Q: How does the starting minibinder sit on the guanylate cyclase domain of Lachancea kluyveri adenylate cyclase?

Target: AIVFTDIKNSTFLWELFPDAMRAAIKTHNDIMRRQLRIYGGYEVKTEGDAFMVAFPTPTSALVWCLSVQLKLLEAEWPEEITSIQDGCLITDNSGTKVYLGLSVRMGVHWGCPVPEIDLVTQRMDYLGPVVNKAARVS

Starting binder: QNSDGIEVFWEGDYLTLRLKPDKVSVFAENGYAIIRDRYYKVVLSPYGAKVYNARDELILSIAKPSDKMKVYEDKDGNIIIKLYKKPSQ

The predicted pose of the binder on its target:
Amino acid sequence: AIVFTDIKNSTFLWELFPDAMRAAIKTHNDIMRRQLRIYGGYEVKTEGDAFMVAFPTPTSALVWCLSVQLKLLEAEWPEEITSIQDGCLITDNSGTKVYLGLSVRMGVHWGCPVPEIDLVTQRMDYLGPVVNKAARVS
Amino acid sequence: QNSDGIEVFWEGDYLTLRLKPDKVSVFAENGYAIIRDRYYKVVLSPYGAKVYNARDELILSIAKPSDKMKVYEDKDGNIIIKLYKKPSQ
């Protein structure tokens, strides 16, 4: 399974609060990568705030997505970001927290990436047609 | 015929969701995941689930009573999610 992620309105936030975004991006990246290690994901590529990650099973990809979304809710964000509409606390109709800080969009594709032979390192590279399809969703 | 990739059913005391990976799409944002096939939309969070029909009408809403959602894979490669354990009566 392949997951593509990005931060909603990141260009706007960078223009308004460059120092706060620098801190927020570090928090975001730390969460993404820590949860990758926990759920057995592989970071295929990262460009700025956009991650492309791969998982050996569809289940691990789904759980990673949900875990990252929860960890983003629990994280501390710069006041500049939480004080505007794009980063402020949102609760659902039952009063449960569902959003705070950076809004990370995630698109999941269930195909099996074509492994590239990199067996000298004992790791499979996630490249090929599934990668291209996953890029279209996000 | 009206649900290809999403099945909702009771398994013992558990309301259970079965997802066929090649038949559903998943998008996550704002603390939740949206899982769709042709006929249904499931919105998952750590705290509960909502199921909508193709006209975006809510047809099922549950809150998990106590625990993290339990997610695993069955022998056919489907995603199994135990959404809710019915309380003892």

A: Its third strand pairs with a target strand, binder V26 and A28 making backbone hydrogen bonds to target V108 and M106. Binder P21, V24 and I79 gather around target W110, while binder V71 rests against T59 and V63 in a target helix. All structures and binding effects here are predictions from computer-modelled interfaces, not measurements.

Q: What do T16V, V71I and E73D do?

A: This mutant is predicted to bind more tightly and becomes the running best. In strand 8, E73 only grazes target T57 and T59, whereas the shorter D73 hydrogen-bonds to T59's side chain and backbone. I71 keeps valine's contacts, and position 16 has no lasting ones. The new bonds plausibly explain the gain, though the changes come together.

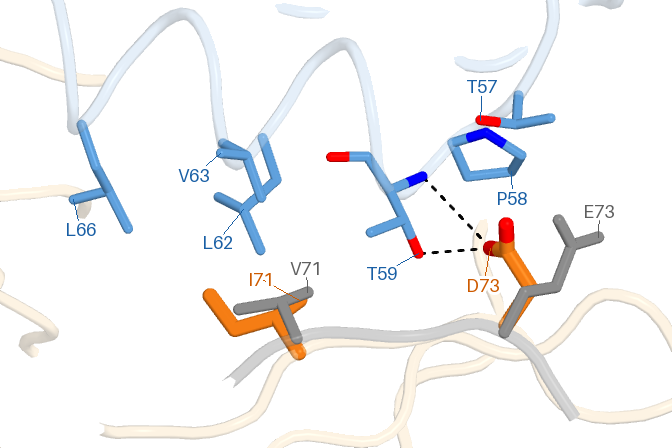
V71I and E73D near target T57, T59 and V63, with old side chains gray, new ones orange and target residues blue. These views use one predicted model apiece and draw its polar contacts as dashes; the description keeps to bonds found in a majority of the models.

Q: What about K50R?

A: Predicted binding is about the same, so the running best stays. Neither side chain at this strand 6 position steadily touches the target, though binder E29 loses a salt bridge to target K8.

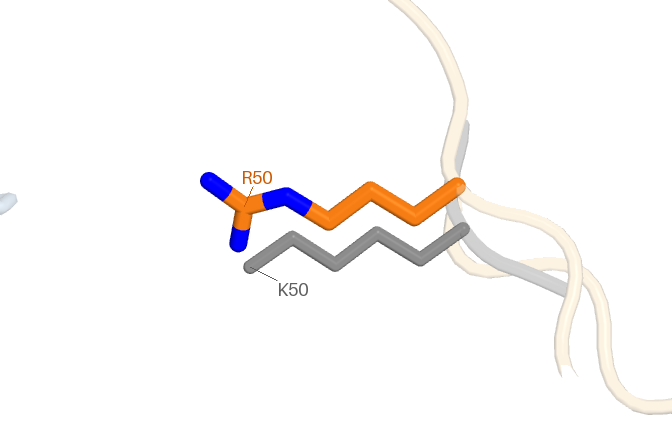
K50R, with no target residue close enough to draw.

Q: And A28S, N30W and L44W?

A: The mutant is predicted to bind far more weakly and is dropped. In the running best, A28 lies against target M106, loop residue N30 hydrogen-bonds to target Q69 and S103, and L44 in strand 5 touches target L66. Two tryptophans may crowd these sites, but the mutant cannot be placed reliably enough to tell.

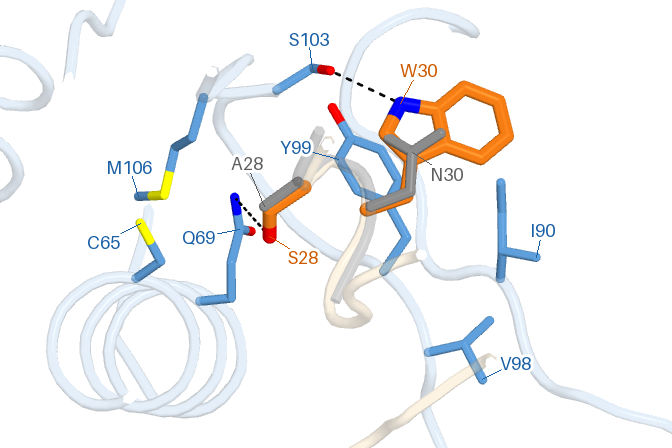
N30W and A28S near target Q69, Y99, S103 and M106.

Q: How do V26T, A28Y, Y72H and I79N fare?

A: Much weaker binding is predicted, and the running best stands. V26 and I79 normally make nonpolar contact with target W110, A28 meets target M106, and Y72 only brushes target T59. No dependable pose emerges for the mutant. Added polarity near W110 or bulk on the paired strand could be responsible.

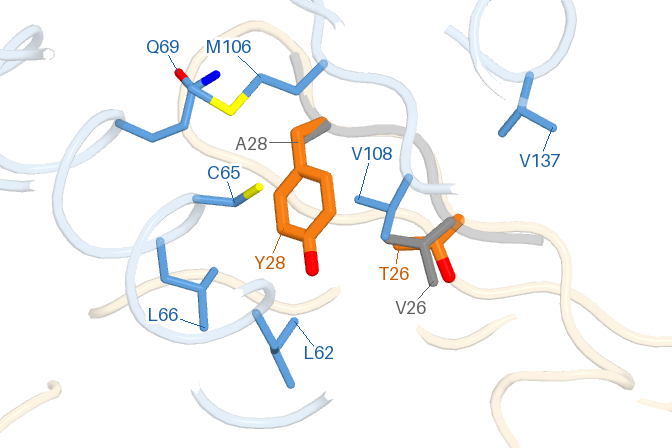
A28Y and V26T near target C65, M106 and V108.

Q: What happens with G77M?

A: It makes little difference to predicted binding and is not kept. Glycine in strand 9 skims target P58, while methionine reaches target T57 and binder F27 picks up target V137. Extra contact evidently need not help.

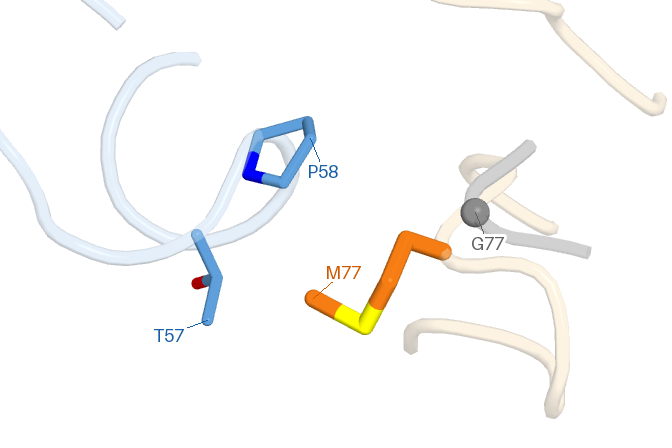
G77M beside target T57 and P58.

Q: What about E29R, Y47H and D73R?

A: This mutant is predicted to bind far more weakly, so it is set aside. The changes replace E29, which pairs with target K8, Y47, which touches target L70 and T96, and D73, which bonds to target T59. Arginine could repel K8 or suit T59 poorly, but the new pose is too uncertain to say.

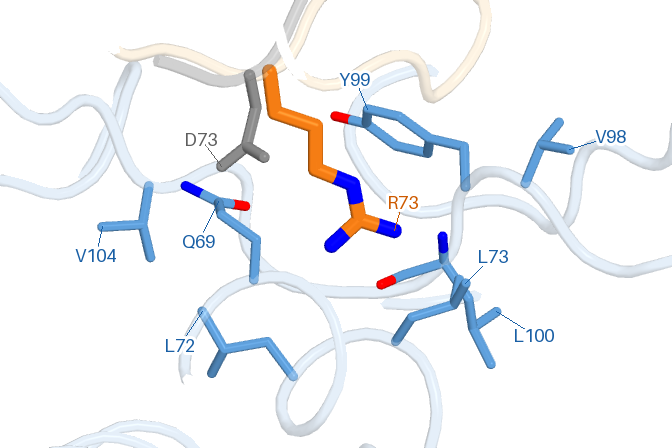
D73R, with the old binder laid onto the new pose and target Q69, V98 and Y99 among the residues drawn.

Q: And R36K, P46E, I71V and D73T?

A: Predicted binding is much weaker, and none is kept. Beforehand, R36 has no regular partner, P46 touches target L70, and I71 and D73 meet target T59. The mutant's contacts are unreliable. Since the starting design docks with V71, losing aspartate or putting a charge beside L70 seems the likelier cause.

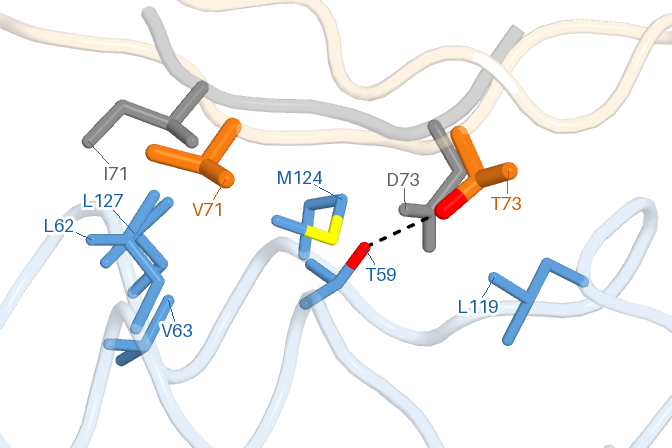
I71V and D73T, with the old binder laid onto the new pose, near target T59, L62 and V63.

Q: What does D73K do alone?

A: It is predicted to bind far more weakly and is discarded. Aspartate's hydrogen bonds to target T59 give way to no trustworthy pose, and here one change is responsible. T59 lies near the start of a helix, where short, negatively charged hydrogen-bond acceptors are often favored. That preference would also fit the glutamate, arginine and threonine designs.

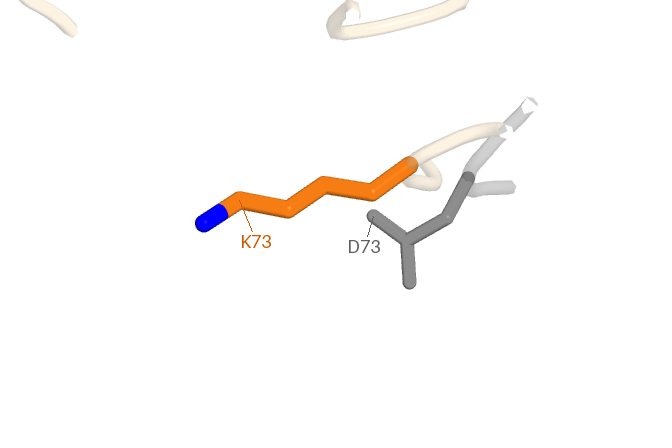
D73K, with the old binder laid onto the new pose and no target residue within drawing range.

Q: How about K68P?

A: The mutant is predicted to bind slightly more tightly, making it the running best. Neither residue holds a target contact, and binder E29's salt bridge to target K8 disappears, so contacts do not explain the gain. Proline may stiffen this loop.

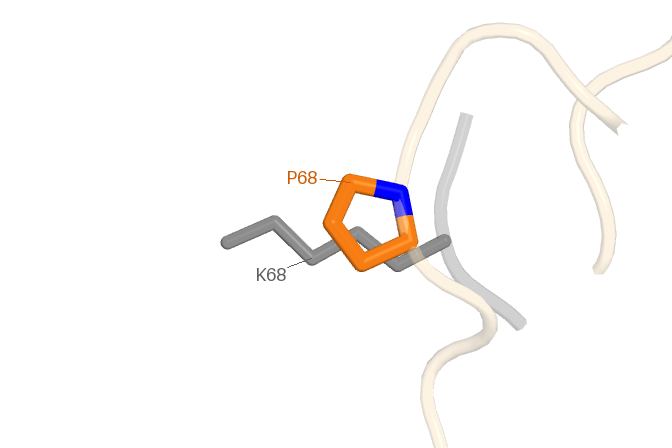
K68P, with no target residue near enough to show.

Q: What comes of V24N, F27I, E29Y and G31T?

A: Weaker binding is predicted, so the running best holds. N24 keeps the backbone bond to target W110 but trades packing for another hydrogen bond. I27 largely loses phenylalanine's contacts with target R105 and M106, while Y29 retains glutamate's with target S103 and R105. T31 touches target Q69 and L73 but gives up glycine's backbone bonds to Q69 and V98. Any of these losses could contribute.

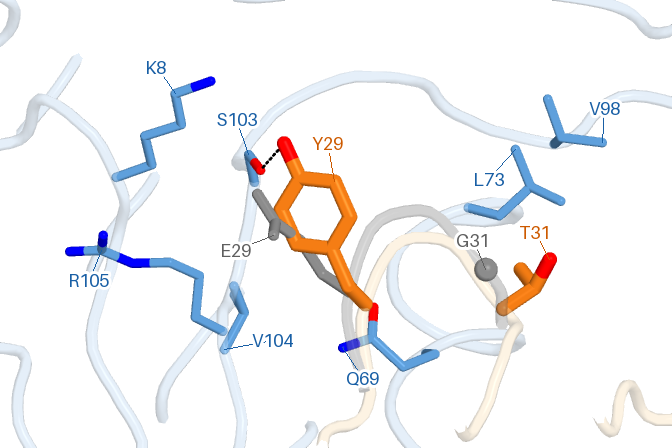
E29Y and G31T near target Q69, V98, S103 and R105.

Q: And A28M, L44V and I79V?

A: This combination is predicted to bind far more weakly and is dropped. M28 stays paired with target M106 and adds contact with C65 and L66. Both valines, however, lose target L62, and binder P21, V24 and G31 lose backbone bonds to the target. Methionine may wedge the surfaces apart, or the shorter valines may leave gaps.

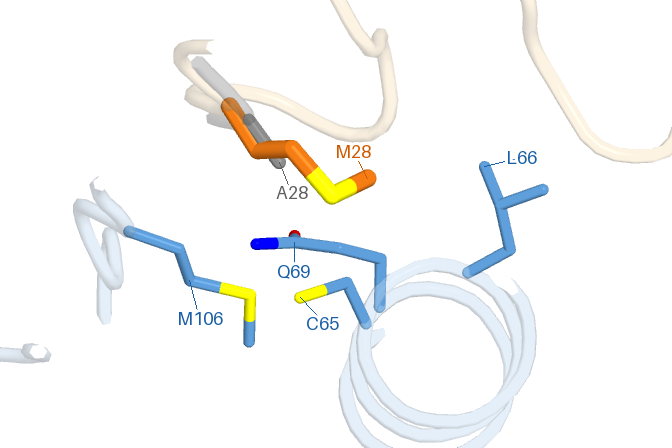
A28M among target C65, L66, Q69 and M106.

Q: What do V24I, K50R, S66D and D67E do?

A: The mutant is predicted to bind more tightly, and all four changes enter the running best. In its loop, I24 keeps valine's backbone bond and packing with target W110, while the other three make no persistent contact before or after. Binder E29 regains its salt bridge to target K8. Isoleucine may cover W110 better, but its effect is not isolated.

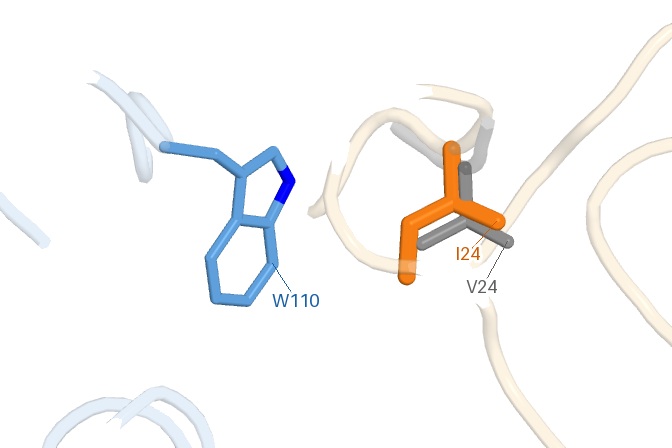
V24I beside target W110.

Q: What about F27Y, A28T, E29Y and P46W?

A: Predicted binding hardly moves, and the running best remains. The binder shifts: T28 adds hydrogen bonds to target Q69 and V104, and W46 extends from proline's partner, target L70, across V63, L66 and S67. Meanwhile both tyrosines lose target R105, and binder N30 and G31 lose their bonds to Q69. Gains and losses seem to cancel.

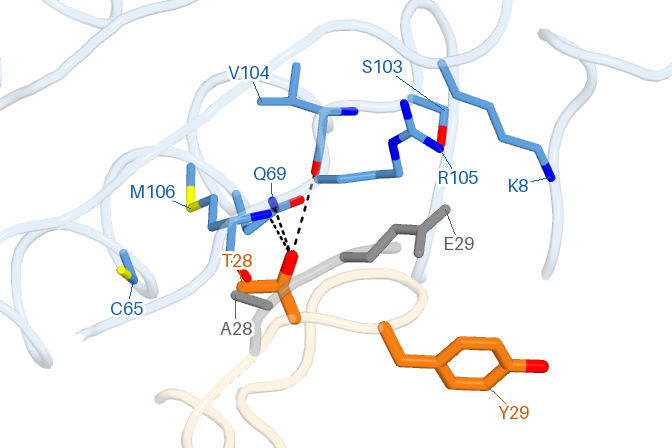
A28T and E29Y near target K8, Q69, R105 and M106.

Q: How do V8I, D22E and I81V fare?

A: They leave predicted binding about level and are not kept. Position 8 stays off the interface, and the other two lose faint contacts with target W110 and L62. The pose shifts, with binder Y32 gaining a bond to target D92 as binder E29 releases target K8 and S103.

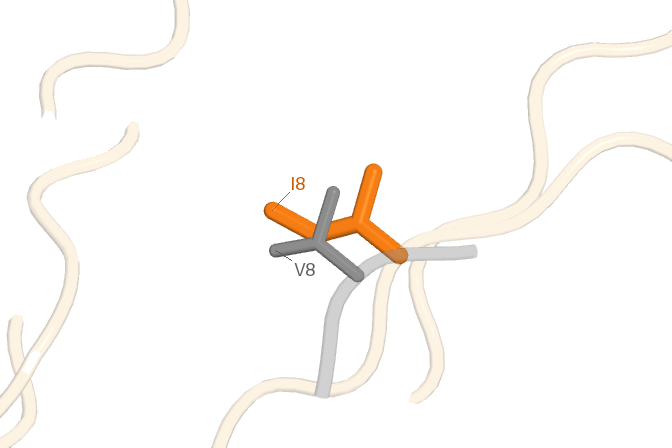
V8I, with no target residue close enough to appear.

Q: And Y40H?

A: Binding is predicted to be much the same, so the running best is unchanged. Neither residue in this loop engages the target steadily. A shifted pose brings binder Y32 and R50 to target D92, without evident benefit.

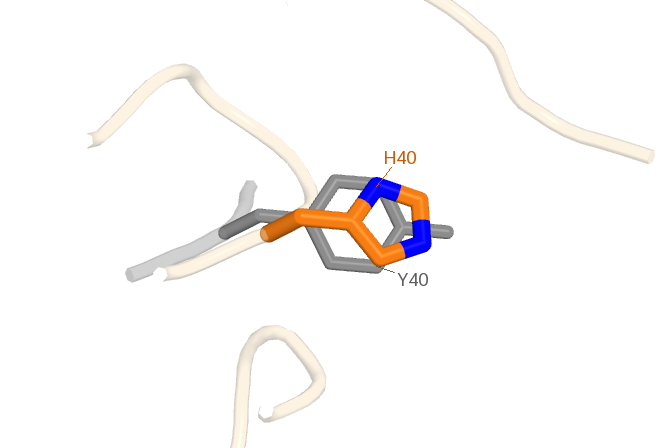
Y40H, with no target residue in drawing range.

Q: Which design is best overall?

A: The one carrying T16V, V24I, K50R, S66D, D67E, K68P, V71I and E73D. It is predicted to bind far more tightly than the start, with moderate confidence in its modelled interface.

Final binder: QNSDGIEVFWEGDYLVLRLKPDKISVFAENGYAIIRDRYYKVVLSPYGARVYNARDELILSIAKPDEPMKIYDDKDGNIIIKLYKKPSQ

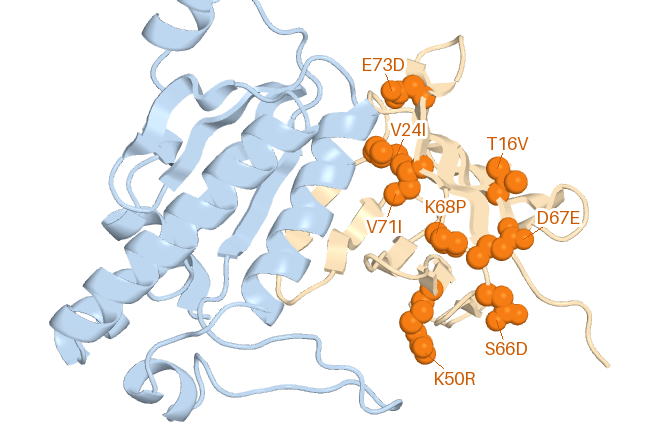
The final complex, with the target pale blue, the binder pale orange and side chains that differ from the start as orange spheres.

Q: What does this target want from a binder?

A: The predictions favor a strand paired with target M106 and V108, here through binder A28 and V26, with aromatic F27 and acidic E29 against target R105. Binder N30 and G31 extend the backbone bonding to target Q69 and V98. Nonpolar binder P21, I24 and I79 surround target W110, while binder L44 and I71 cover the target helix. The clearest single preference is for aspartate at binder position 73, bonding to target T59.

Lysine there is disfavored, and probably arginine too. On the less certain evidence of combined changes, the predictions also argue against bulk at binder positions 28, 30 and 31, polar residues around target W110, and shorter side chains facing target L62. Added contacts are not expected to help when they cost existing backbone bonds.